The target is an ESX-1 secretion-associated protein from Mycobacterium aquaticum.

Target sequence: MSFSDFRFIAVCRANSRVRIQVEEKDTSMAYSESGWEDDDPLTRAIEQAFCAGKRAAQASRAAQAAQRSAADTVEKSADSHERCATTYDEAARHCGPAGRRDNREHAARHRQFARQDREMAEQLRQMAESYSAGYYAPPPSLL

Starting minibinder sequence: SFKLVDKFKKFFDVAIKASDDSGVSSEIASQIKKIFQKMLKDLEEREKEFDEGEELEEELKKKKKKKKKK

Backbone model:
């Protein structure tokens, strides 16, 4: 429950700003005479925190895109399994009792795989949406 | 087919790297990795059965074409 694309950026910026201010204000408190140096540690730390926030946002978008693409891929797997199941049902029509049962068991297994694939795709899309909501929360069905 | 498994592996690698780079905690990143690893294992275990179903489909299509010629 710690980080997502939008919320992690805001929380990271706030946490980084708070952490930086606590660490640097405590060490550099009370004094800021004119004549800022080019290598001001506080300014550099703020810039580094801002850049880290941008990189984290880009990584979250990449994770989201990869998860959606994986979901699309397993949806195609589900469709293929449904076709396999239909094929085994057709083969069963040309068999005696033992062969019919065997082919129907294969068809049932493929339909189970198709259901698992569609559940997998839904889980991947829920994971992708968790990044979009400003924080990451794994889908309850995966915990 | 192994095209499907190979495509999933590529998306898996991208998603894990991106999750690590997104700044989520190591505990959350480990949970995400475990979820993808289980999905990949399930897909790999079923690959043989998928290939067998495709072979049967091709055989039945050939049988139907021979019937139409007769």

All structures and outcomes here are computed rather than measured, with each effect drawn from comparing predicted interfaces.

## F11H

Q: After F11H, does the binder attach better than the starting design, our first reference?

A: Yes, it is predicted to attach far better, and this variant becomes the reference. In the binder's first helix, His11 rests against target Ser69 and Ala70, just as Phe11 did. Elsewhere, binder Glu57 gains a salt bridge to target Arg83, while a few second-helix contacts disappear. A smaller, more polar ring may suit the neighbouring serine, but the contacts don't explain so large a gain.

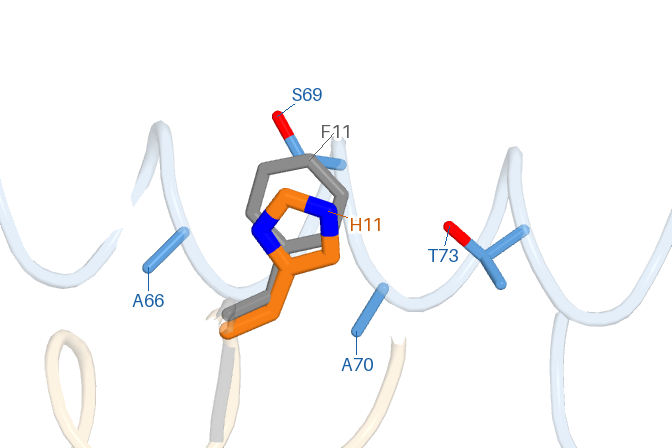
F11H, with the old side chain gray, the new one orange, and target Ala66, Ser69, Ala70 and Thr73 blue. In every panel, a dashed line is a polar contact in that particular model; the description keeps to bonds found in a majority of the models.

## A15G and G23D

Q: Would A15G with G23D bind any differently from the reference?

A: Yes, predicted binding is far weaker. Binder Ala15 only grazes target Ala63, Ala66 and Gln67, and glycine loses touch with Gln67. Loop position 23 makes no lasting contact either way. Glycine may destabilize the first helix, or aspartate may strain the loop, but their effects can't be separated.

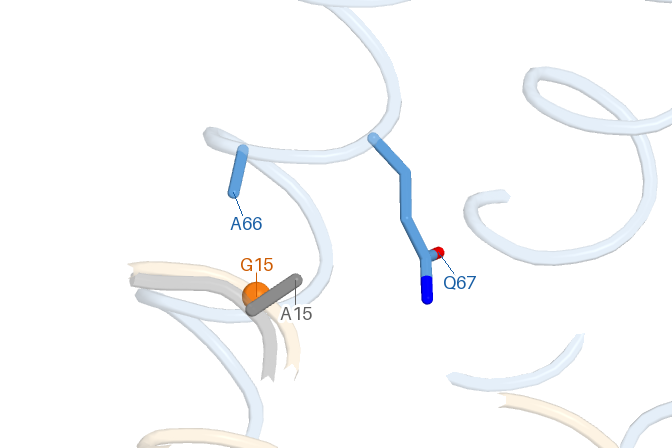
A15G beside target Ala66 and Gln67.

## I28E

Q: Would you expect I28E to help the binder engage?

A: No, modelled engagement seems unaffected, so isoleucine stays. Ile28, in the binder's second helix, leans on Tyr136 in a target loop. Glutamate gives up that contact, which suggests it contributes little.

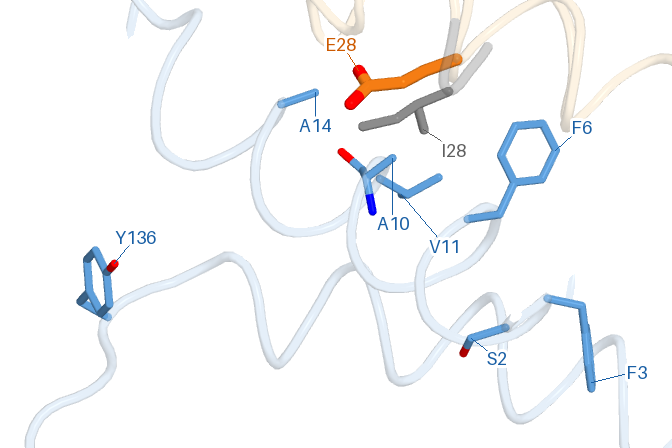
I28E with target residues including Phe3, Phe6 and Tyr136.

## K69Y

Q: Could K69Y boost affinity?

A: No, predicted affinity stays level, and the reference stands. At this far end of the binder's second helix, neither lysine nor tyrosine holds on to the target.

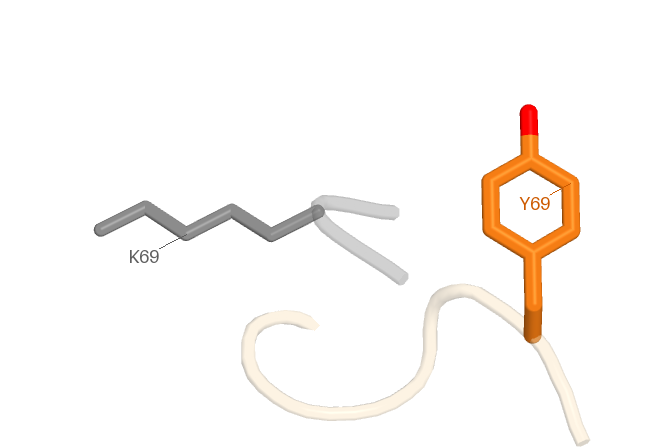
K69Y, with the old binder laid onto the new pose and no target residue close enough to draw.

## E57V

Q: How does E57V change binding?

A: It sharply erodes predicted binding. Glu57, in the binder's second helix, forms a salt bridge with target Arg83. The valine variant can't be placed reliably, so its contacts are unknown. A nonpolar, beta-branched side chain may suit neither this polar spot nor the helix.

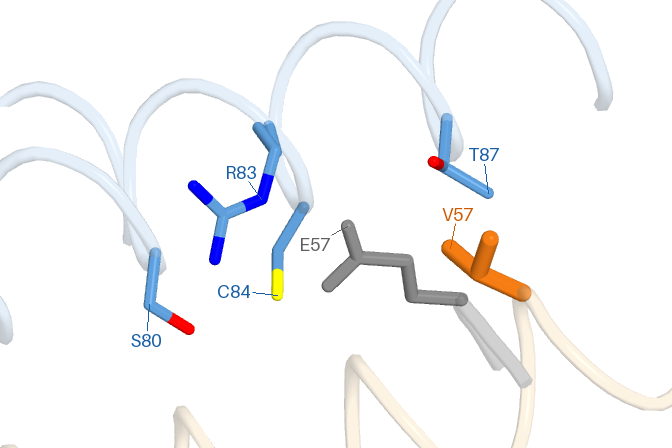
E57V laid onto the reference pose, near target Ser80, Arg83, Cys84 and Thr87.

## E49D

Q: Does the binder attach better after E49D?

A: No, it is predicted to attach about as before, and glutamate stays. Binder Glu49, in the second helix, hydrogen-bonds to target His106 and pairs with Arg109. The shorter aspartate loses both, remains against target Phe113 and adds a backbone hydrogen bond with His110. Binder Glu57 also loses its salt bridge, so neither charge pair looks essential.

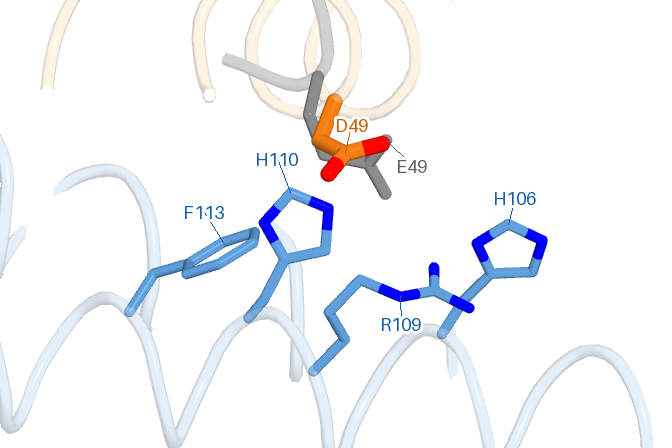
E49D among target His106, Arg109, His110 and Phe113.

## L43S

Q: Would L43S make any difference to binding?

A: Yes, computed binding is far weaker. Leu43, in the binder's second helix, sits against target Met120. Serine loses that contact, and the pose shifts, rearranging contacts along the binder's first helix. Leucine's hydrophobic bulk may help seat the two helices.

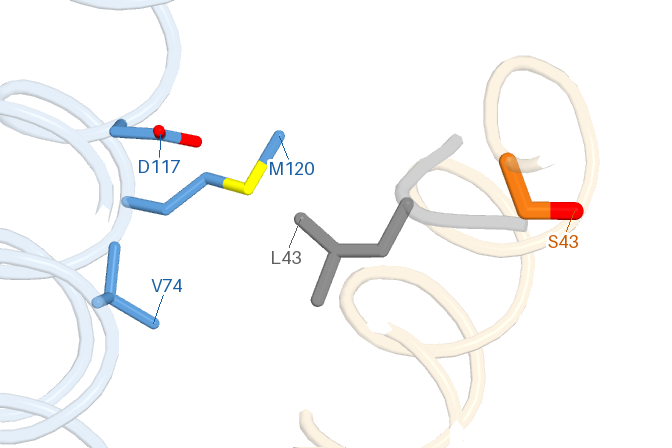
L43S near target Val74, Asp117 and Met120.

## M39I

Q: Should M39I help the binder engage?

A: Yes, it is predicted to help, and the substitution joins the reference. In the second helix, isoleucine keeps methionine's contacts with target Met120 and Leu124 but drops Gln123. A compact, less flexible side chain may fit this hydrophobic patch better.

Other contacts move too. Binder Leu4 reaches target Lys76, and binder Phe36 reaches target Ala70. Binder Leu43 leaves target Met120, so that contact alone probably doesn't explain the cost of L43S.

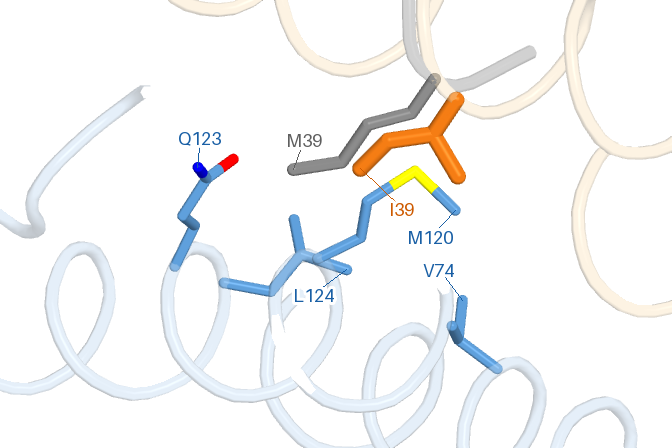
M39I with target Val74, Met120, Gln123 and Leu124.

## L4H and A29L

Q: Could L4H with A29L boost affinity?

A: Yes, predicted affinity rises, and both substitutions enter the reference. Early in the binder's first helix, His4 keeps leucine's contacts with target Lys76 and Ser77, loses Thr73 and adds a hydrogen bond to Ser80. Position 29, in the second helix, has no settled target contact before or after. The new hydrogen bond is a plausible cause, but neither substitution is tested alone.

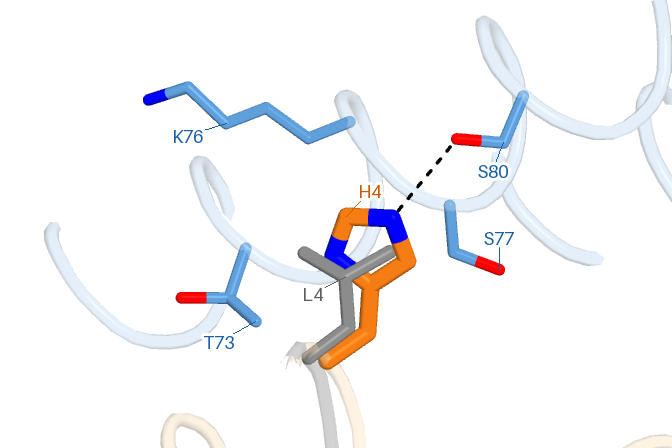
L4H beside target Thr73, Lys76, Ser77 and Ser80.

## R46F

Q: What does R46F do to binding?

A: It severely weakens predicted binding. From the binder's second helix, Arg46 lies against target His81 and Phe113, hydrogen-bonds to Gln116 and the Phe113 backbone, and forms a salt bridge with Asp117. Phenylalanine instead meets target Ser80, His81, Cys84 and His110. That packing apparently can't replace arginine's charge and hydrogen bonds.

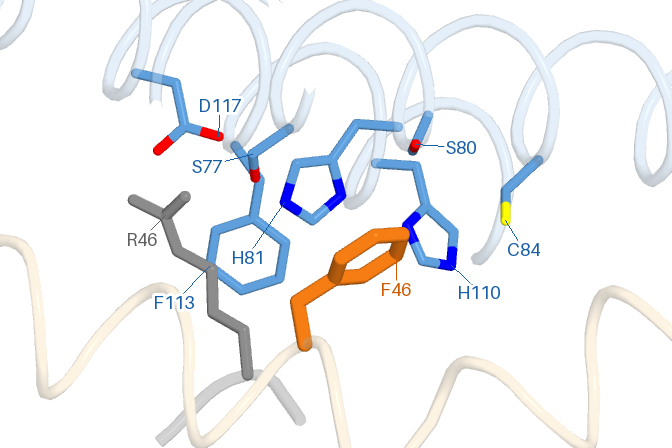
R46F among target residues including Ser80, His81, Cys84, His110, Phe113 and Asp117.

## F36A and E57Y

Q: With F36A and E57Y, does the binder attach better?

A: No, it is predicted to attach less well. In the second helix, alanine gives up the contacts of binder Phe36 with target Gln67, Ala70 and Leu124, and binder Ile32 and Ile35 part from target Met127. Tyrosine at 57 keeps target Thr87 but loses Arg83. Lost hydrophobic packing is a likely contributor, though either substitution could be responsible.

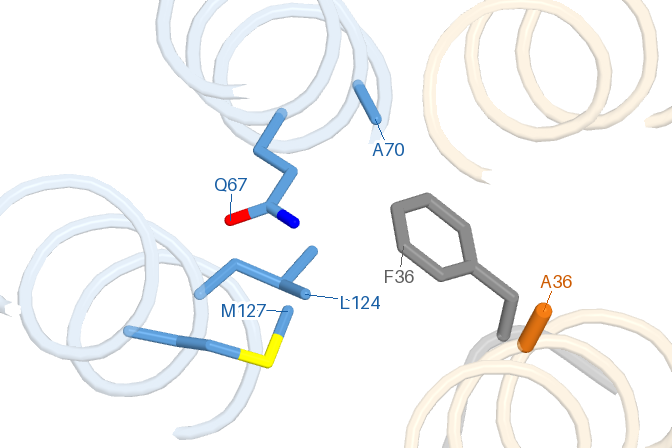
F36A with target Gln67, Ala70, Leu124 and Met127.

## F50L

Q: Would the F50L variant bind any differently from the reference?

A: No, predicted binding is essentially the same, and phenylalanine stays. Both side chains reach from the second helix to target Ser80, with leucine trading Cys84 for His81. An aromatic ring seems unnecessary here.

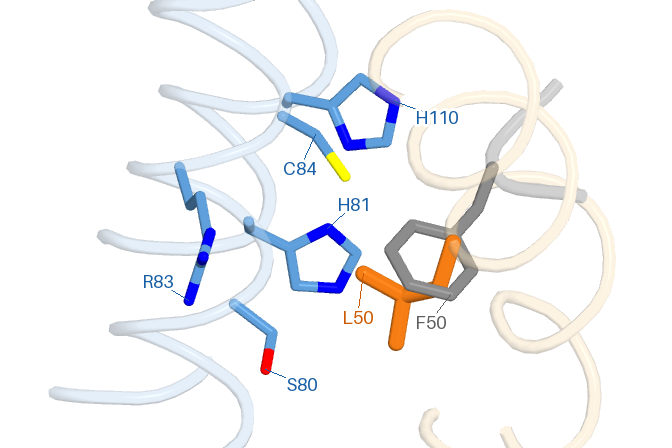
F50L near target Ser80, His81, Arg83, Cys84 and His110.

## I28F

Q: Would you expect I28F to aid engagement?

A: No, modelled engagement is about the same, so the reference stands. Phenylalanine keeps target Tyr136 and adds Ser130 and Tyr131. Together with I28E, this suggests a position where neither adding nor removing contact matters much.

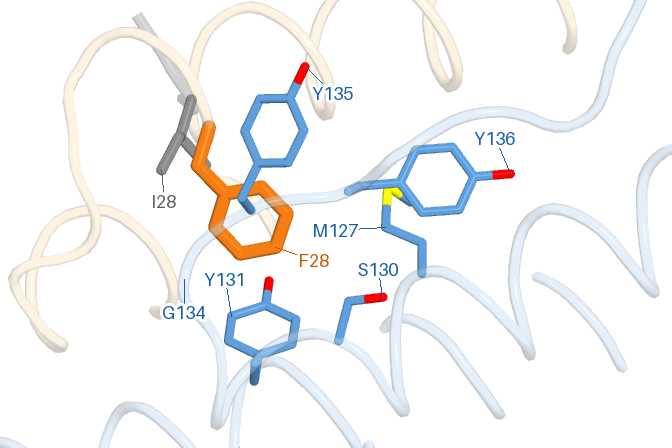
I28F with target residues including Ser130, Tyr131 and Tyr136.

## A15L

Q: Could A15L raise affinity?

A: No, computed affinity stays level, and alanine is kept. Leucine turns glancing contacts with target Ala63 and Gln67 into fuller packing, and binder Ser22 gains a hydrogen bond to target Tyr131. Binder Arg46, however, loses its bond to the target backbone. There seems to be room here, but no net reward for filling it.

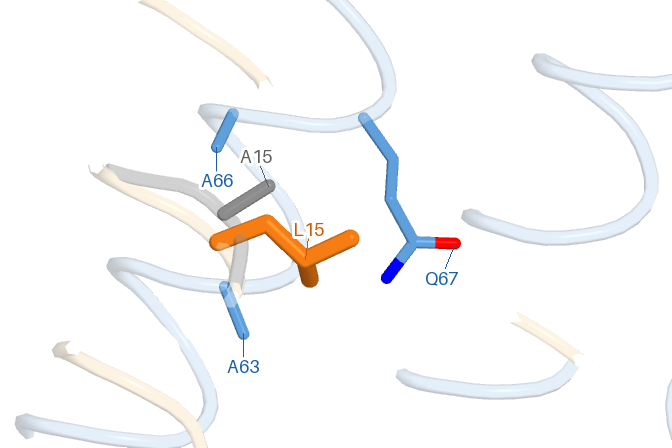
A15L beside target Ala63, Ala66 and Gln67.

## E57D

Q: How does E57D affect binding?

A: It leaves predicted binding about as it is, and glutamate stays. Aspartate loses the salt bridge to target Arg83 but hydrogen-bonds to Thr87. Set beside E57V, this suggests that an acidic or polar side chain matters more than that particular bridge.

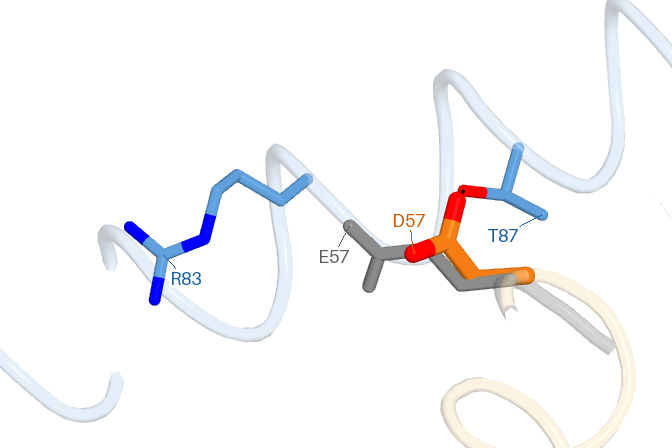
E57D with target Arg83 and Thr87.

## E54D

Q: Does E54D make the binder attach better?

A: No, it is predicted to attach about as before, leaving the reference in place. Glu54, in the binder's second helix, only brushes target Arg83 and Cys84, so there is probably little to lose when aspartate falls short of them.

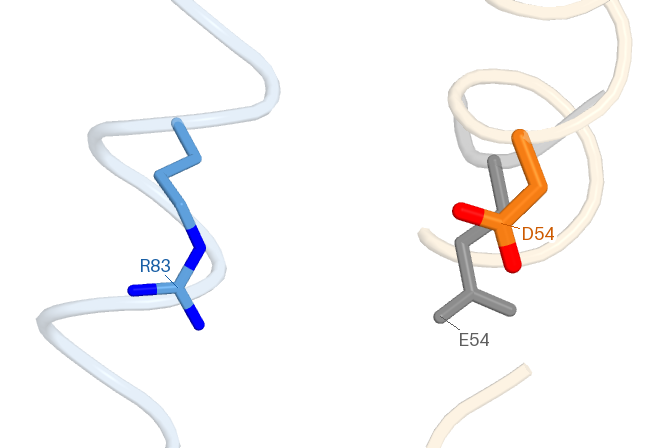
E54D near target Arg83.

## What this target wants

The best design carries L4H, F11H, A29L and M39I, and is predicted to bind far better than the starting one.

Final sequence: SFKHVDKFKKHFDVAIKASDDSGVSSEILSQIKKIFQKILKDLEEREKEFDEGEELEEELKKKKKKKKKK

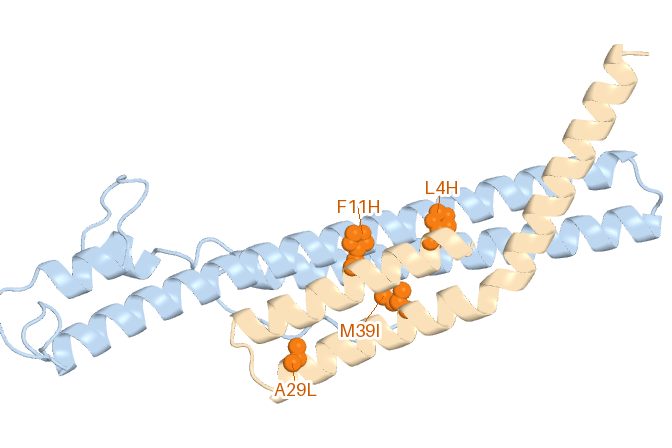
The final complex, with the target pale blue, the binder pale orange and the substituted side chains as orange spheres.

The predictions favor two binder helices lying along a mostly helical target surface. On the first, they prefer histidine to phenylalanine at 11, against target Ser69 and Ala70. Binder His4, which bonds to target Ser80, is supported only in combination with Leu29.

On the second helix, they favor a hydrophobic stretch of Phe36, Ile39 and Leu43 near target Met120 and Leu124, although the evidence for Phe36 comes from a double substitution. Beyond it, they favor arginine at 46, facing target Gln116 and Asp117, and an acidic residue at 57, near target Arg83 and Thr87.

Binder positions 28, 49, 50, 54 and 69 accept the substitutions tried without predicted gain. The changes to avoid are serine at 43, phenylalanine at 46, valine at 57, and the pairs A15G with G23D and F36A with E57Y.